The target is a HicB family protein from Kyrpidia spormannii.

Target sequence: MRFLLSGYRFKVEYQQEDDGTFTGTLDAFDIAANAPTVEELKRELAKEAVEYANEYMEEFQLYFNVPNRKHHAPYVLNVLIQDDLAGVVGLLDA

Starting nanobody, numbered sequentially like the target: QVQLQESGGGLVQAGGSLRLSCAASGRISSIVVMGWYRQAPGKERELVATILSEEVRKYADSVRGRFTIARDNAKNTVYLQMNSLNPEDTAVYYCNAITLADNRLETVHYWGQGTQVTVSS

Modelled complex:
Amino acid sequence: MRFLLSGYRFKVEYQQEDDGTFTGTLDAFDIAANAPTVEELKRELAKEAVEYANEYMEEFQLYFNVPNRKHHAPYVLNVLIQDDLAGVVGLLDA
Amino acid sequence: QVQLQESGGGLVQAGGSLRLSCAASGRISSIVVMGWYRQAPGKERELVATILSEEVRKYADSVRGRFTIARDNAKNTVYLQMNSLNPEDTAVYYCNAITLADNRLETVHYWGQGTQVTVSS
Repeated sequence: MRFLLSGYRFKVEYQQEDDGTFTGTLDAFDIAANAPTVEELKRELAKEAVEYANEYMEEFQLYFNVPNRKHHAPYVLNVLIQDDLAGVVGLLDA
Repeated sequence: QVQLQESGGGLVQAGGSLRLSCAASGRISSIVVMGWYRQAPGKERELVATILSEEVRKYADSVRGRFTIARDNAKNTVYLQMNSLNPEDTAVYYCNAITLADNRLETVHYWGQGTQVTVSS
């Protein structure tokens, strides 16, 4: 089920820092995180995406009616339909 | 705390149409997404259509152009108009509603009991 819908996936851009940790971003939501491994980075970015999707829906009229955020709605939908965090991680392409 | 009741299923010949309805009750103000899934015998449940708003809808590739999802917020009801039905559309159709969890990190899925759609050749 988590991978039945195509499109509206996230590209993860990341780099390793001098201290060995990884900093990365989700392209669609402009979300950033830092973690000790790429696997943990993806999990943190997924948590942030879920939190953003929840915030988006709590204030839908505010978020959807802002030009820079309207195009986020299909991605928000794709996040919200996932059964669990693992499903959301599955939307991330590193 | 959300109850979903499907209706509108039945037997129809290939090429025909059906309209499914799903009425939501309970804590309906918390529902953010509604949708339809289906499960054929021996198959996994699959997404058919989902709706966040009138402008934000998504369909499975197998039903695009034939099925339309719509939501009537005044009646707290979601509809699935199914046209050009073929035998491969035969399944139990389930209504789904998604609410936000209090922790802001999870969603909660609610399911109806299902309505049978049978398409004869």

All structures and outcomes here are computed, not measured, and real binding may differ.

The first step pairs Val32Tyr in the binder's CDR1 with Leu100His in CDR3, replacing residues that touch target Met57 and Asn54, respectively. If you make these edits, predicted binding drops sharply. The variant has no reliable placement, so neither edit can be singled out.

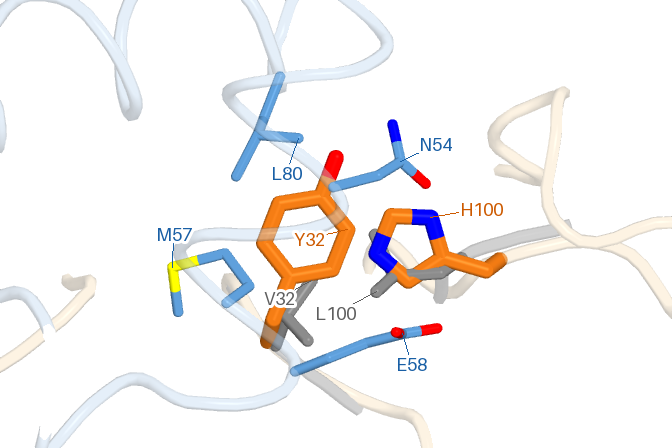
Leu100His and Val32Tyr overlaid on the earlier pose near target Asn54, Met57, Glu58 and Leu80, with old side chains gray, new ones orange and target residues blue. In every panel, a dashed line is a polar contact in that particular model; the discussion ignores those that don't recur across predictions.

Again from the starting design, Ser53Arg replaces a CDR2 contact with target Phe60, and Leu100Arg the contact with Asn54. Predicted binding worsens greatly, and the complex is too uncertain to interpret. Long, charged side chains may fit poorly at either site.

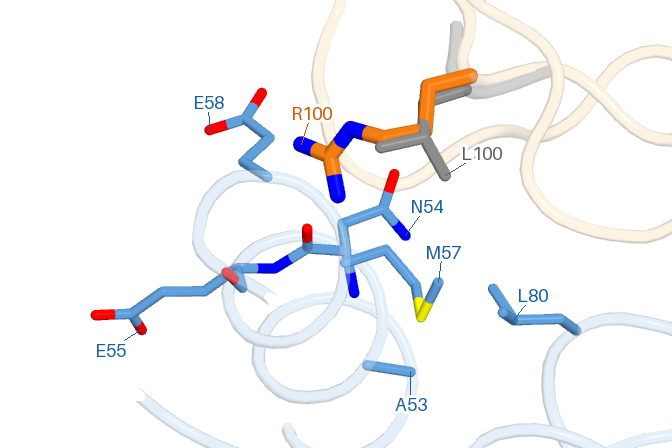
Leu100Arg overlaid on the earlier pose near target Asn54, Met57 and Glu58.

Next come Val32Ile, beside target Met57, and Lys58Leu, where the CDR2 lysine rests against target Leu5. The pair is predicted to enhance affinity and becomes the baseline. Ile32 reaches target Leu80 as well as Met57, while Leu58 settles among target Tyr8, Leu77 and Asn78. Both edits plausibly bury more nonpolar surface, though their contributions cannot be separated.

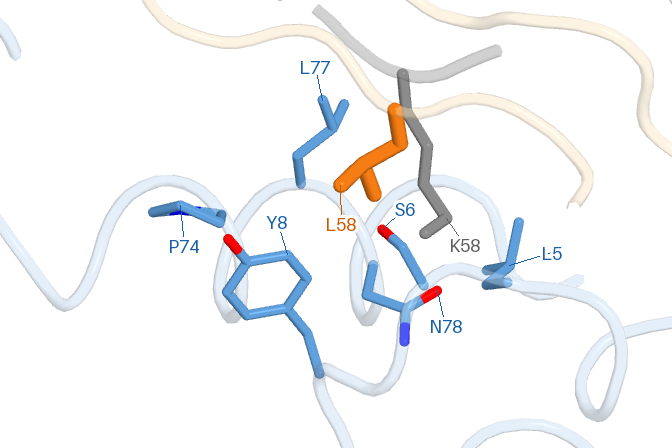
Lys58Leu near target Leu5, Tyr8, Leu77 and Asn78.

Tyr59Lys changes a CDR2 residue that grazes target Leu4 and Leu5, while Ile98Thr changes a CDR3 residue lying against target Ile81. Predicted affinity falls far below the baseline, with no dependable binding geometry. A smaller, polar threonine may cover Ile81 poorly, but the lysine could also contribute.

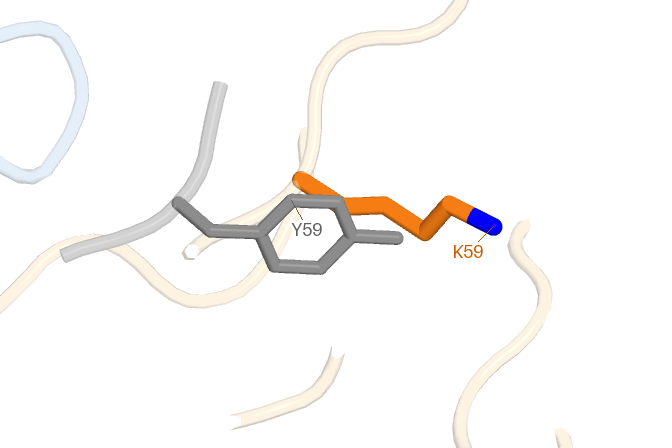
Tyr59Lys, with no target residue close enough to draw.

The following step combines Thr50Asp, at a CDR2 position touching target Leu77 and Ile81, with Ile98Phe, also against Ile81. The computed result is much weaker binding. No trustworthy arrangement emerges, although burying aspartate's charge against these hydrocarbon side chains would likely be costly.

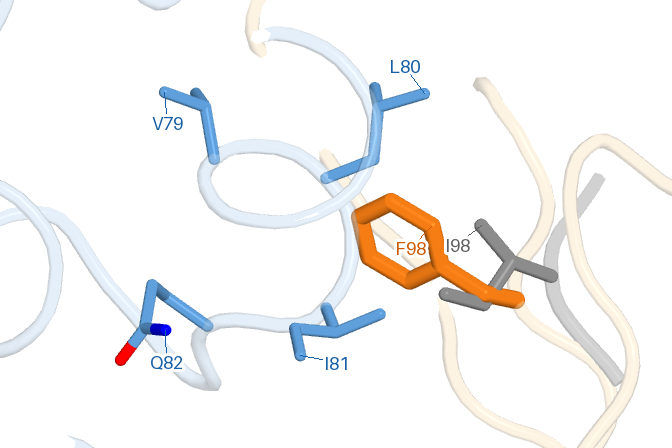
Ile98Phe overlaid on the earlier pose near target Leu80 and Ile81.

Thr50Arg puts the opposite charge beside target Leu77 and Ile81, and Glu106Tyr replaces a CDR3 residue that brushes target Asn54. With these edits, predicted binding goes down steeply, and the placement is again uncertain. Both charged replacements suggest that position 50 needs a neutral residue, though neither is tested alone.

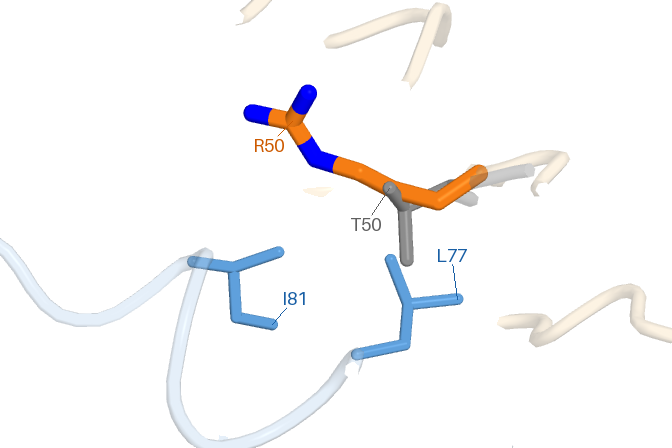
Thr50Arg near target Leu77 and Ile81.

Ile98Phe returns at the contact with target Ile81, now with Leu105Phe in CDR3, where the leucine makes a backbone hydrogen bond to target Asn54. Predicted binding worsens. Phe98 touches Leu80 and Ile81, but binder His109 loses Ile81, and the bond from position 105 disappears. The ring at 98 may crowd its neighbor. This milder decline also implicates Thr50Asp in the earlier collapse.

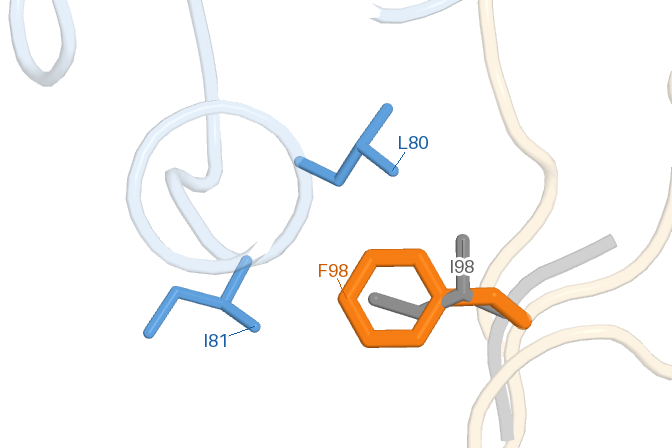
Ile98Phe beside target Leu80 and Ile81.

Arg57Ala shortens a CDR2 residue that skims target Leu77, and Asp102Gly alters a CDR3 residue with no persistent target contact. These edits are predicted to enhance affinity, and both join the baseline. Ala57 forms a backbone-to-backbone hydrogen bond with target Phe3, and binder Thr68 meets target Arg2. Removing the arginine may let the target's N-terminal segment approach, although Gly102, still without steady contact, could help indirectly.

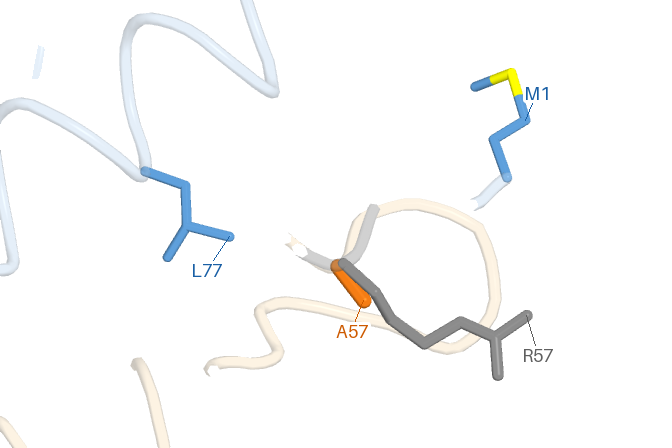
Arg57Ala near target Met1 and Leu77.

Arg104Asp reverses the charge of a CDR3 residue that has a salt bridge to target Glu58 and a backbone hydrogen bond to Asn54. Predicted affinity stays flat, so the baseline stands. Asp104 keeps the backbone bond but loses the bridge and sits near the like-charged target Glu51. Meanwhile, binder Thr107 gains a hydrogen bond to the target's Gln82 backbone. The bridge apparently contributes little, or its loss is offset.

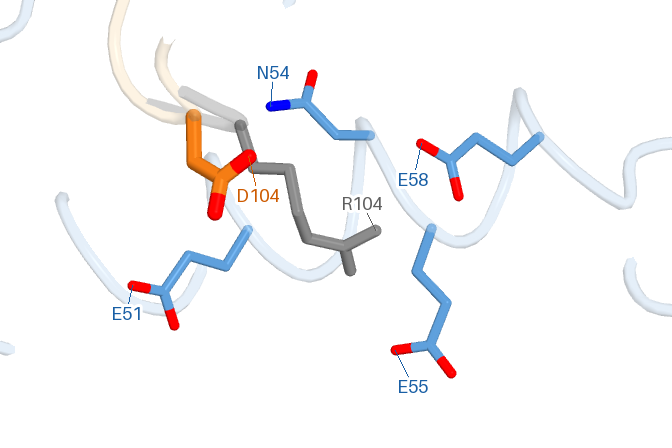
Arg104Asp near target Glu51, Asn54 and Glu58.

Glu55Tyr changes a CDR2 contact with target Phe64, while Leu105Ser changes a residue now only glancing off target Lys47, Val50 and Asn54. Computed binding is essentially unaltered, and neither edit is kept. Tyr55 retains Phe64 and adds a backbone hydrogen bond with target Met1, Ser105 remains peripheral, and binder Leu58 loses target Tyr8. Gains and losses may cancel.

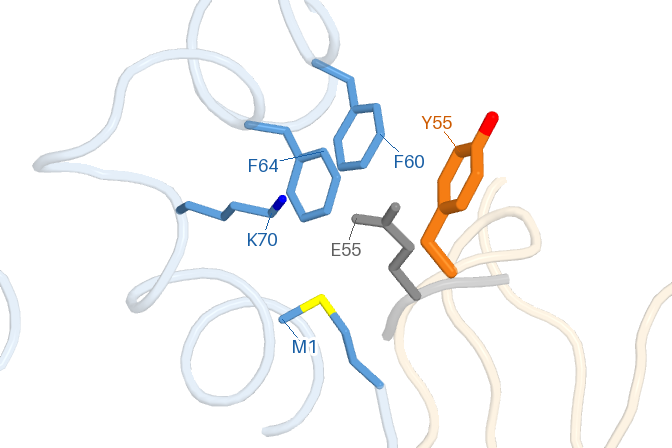
Glu55Tyr near target Met1, Phe60, Phe64 and Lys70.

Leu52Val trims a CDR2 residue nestled against target Met57, Phe60 and Leu77, and Leu105Phe enlarges the peripheral leucine. If you make both edits, predicted binding stays put, as does the baseline. Val52 loses Leu77 but keeps Met57 and Phe60, while Phe105 meets target Glu51. A smaller hydrophobe seems tolerable at 52.

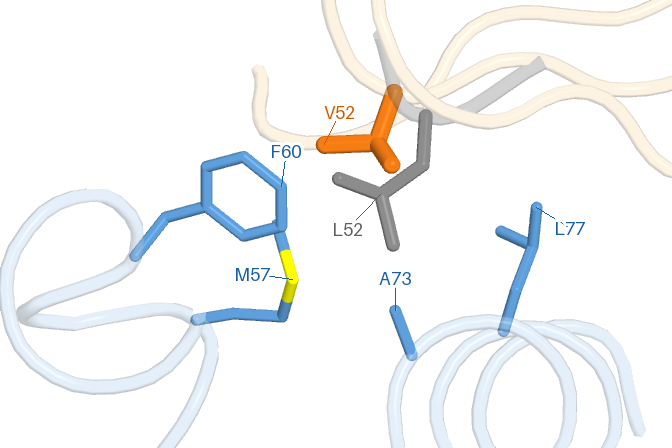
Leu52Val near target Met57, Phe60 and Leu77.

Val33Ile extends a CDR1 residue touching target Leu77, and Ala57Gly removes the side chain where the binder's backbone pairs with target Phe3. Predicted binding holds, and the baseline is retained. Gly57 pairs with both Met1 and Phe3. Ile33 reaches target Leu80 as binder Ile32 loses it, perhaps merely trading that contact.

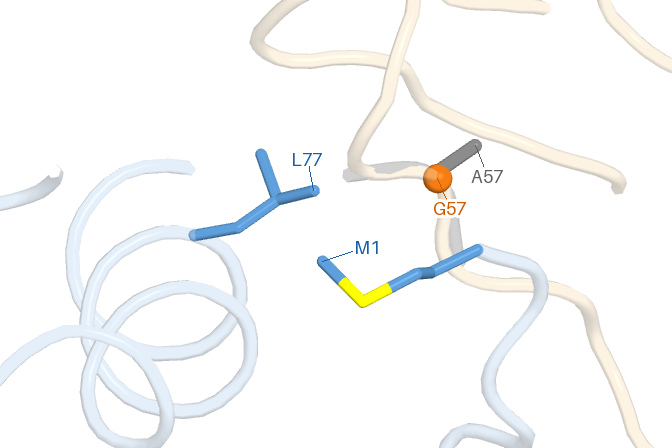
Ala57Gly near target Met1 and Leu77.

Tyr59Lys reappears, the tyrosine now touching target Arg2 and pairing through its backbone with Phe3 and Leu5. With it comes Thr107Val, at a CDR3 position loosely bordering target Asn54, Leu80 and Gln82. The pair is predicted to be affinity-neutral and is set aside. Lys59 preserves the backbone bonds, which need no particular side chain, and touches target Leu4, while Val107 stays marginal. This casts suspicion on Ile98Thr in the earlier pairing, although the baseline has since changed.

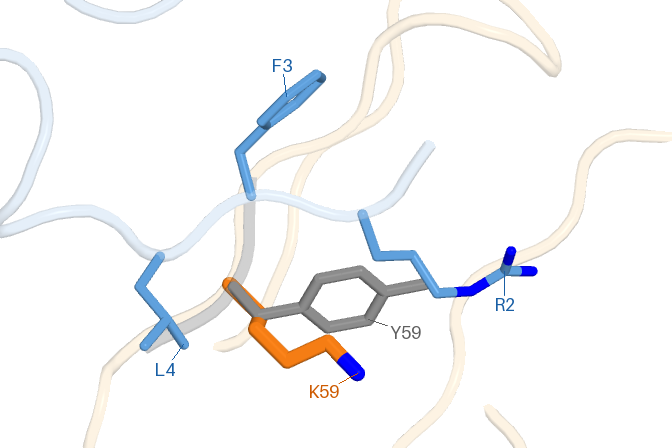
Tyr59Lys near target Arg2, Phe3 and Leu4.

Leu52Glu introduces charge against target Met57, Phe60 and Leu77, and Ala57Val adds bulk at the backbone pairing with target Phe3. Predicted affinity goes down. Val57 pairs with Met1 and Phe3 and touches Arg2, but Glu52 keeps only Phe60, and binder Leu58 loses target Tyr8 and Leu77. A carboxylate on this nonpolar patch is the likelier cause, though it is not isolated.

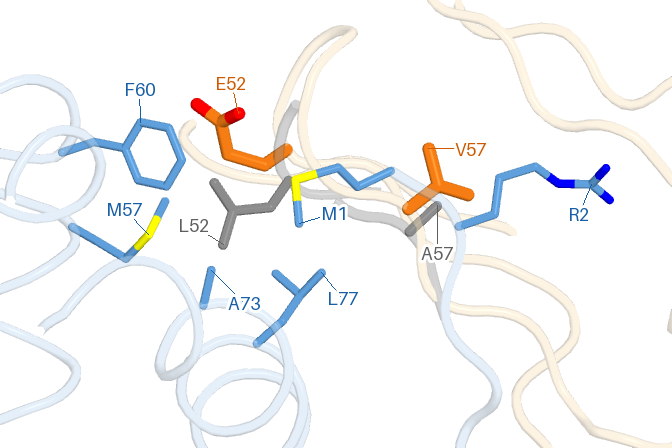
Leu52Glu and Ala57Val near target Met1, Arg2, Met57, Phe60 and Leu77.

Ile51Met changes a CDR2 residue that has only slight contact with target Leu77. Computed binding is about the same, and the baseline stands. Methionine makes equally little contact, suggesting that this position adds little to the interface.

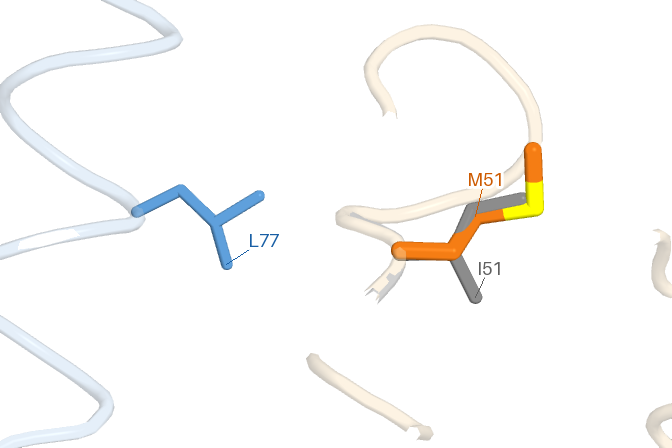
Ile51Met near target Leu77.

Leu100Tyr replaces the CDR3 leucine lying against target Asn54 and Glu58. With this edit, predicted binding improves, giving a new baseline. Tyr100 both rests against Asn54 and hydrogen-bonds to it, and binder His109 gains a hydrogen bond to the target's Ile81 backbone, although binder Ile32 loses Met57 and Thr68 loses Arg2. Tyrosine probably suits this polar site by combining a broad surface with hydrogen bonding. The earlier histidine and arginine came with other edits, so their own effects remain unknown.

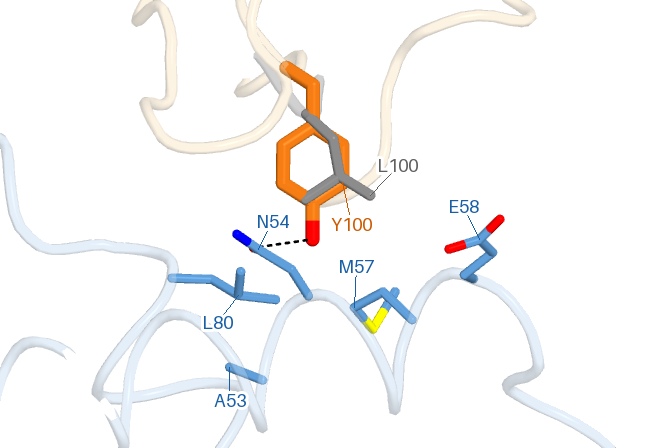
Leu100Tyr near target Asn54, Met57 and Glu58.

The best design carries Val32Ile, Arg57Ala, Lys58Leu, Leu100Tyr and Asp102Gly. Its interface is modelled with confidence, and its predicted binding is far better than the starting design's.

Final sequence: QVQLQESGGGLVQAGGSLRLSCAASGRISSIIVMGWYRQAPGKERELVATILSEEVALYADSVRGRFTIARDNAKNTVYLQMNSLNPEDTAVYYCNAITYAGNRLETVHYWGQGTQVTVSS

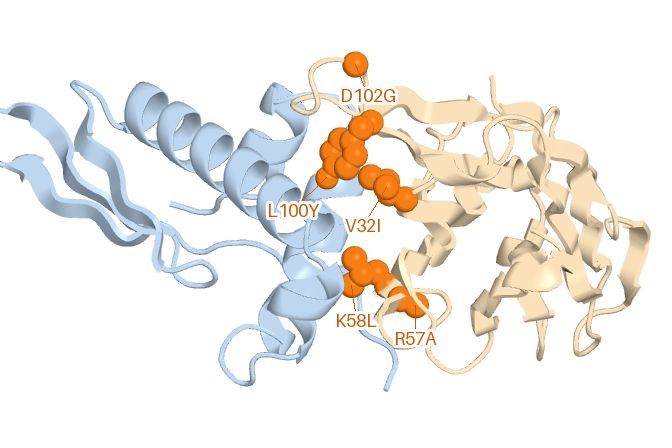
The final complex, with the target pale blue, the binder pale orange and side chains that differ from the start as orange spheres.

The predictions favor covering the target's helical patch of Met57, Phe60, Phe64, Leu77, Leu80 and Ile81 with compact, mostly nonpolar side chains. In the binder, these are isoleucine at 32 and 98, valine at 33 and 56, threonine at 50, leucine or valine at 52, and leucine at 58, which also reaches target Phe3, Leu5 and Tyr8. They also favor a small residue at binder position 57, whose backbone, with that of 59, pairs with the target's N-terminal segment. Tyrosine at binder position 100 suits target Asn54, while positions 51, 55, 104, 105 and 107 appear more forgiving.

The changes to avoid, inferred from paired edits, are charge at binder positions 50 and 52, and polar or aromatic replacements for Ile98. Tyrosine at 32 and arginine at 53 also remain suspect.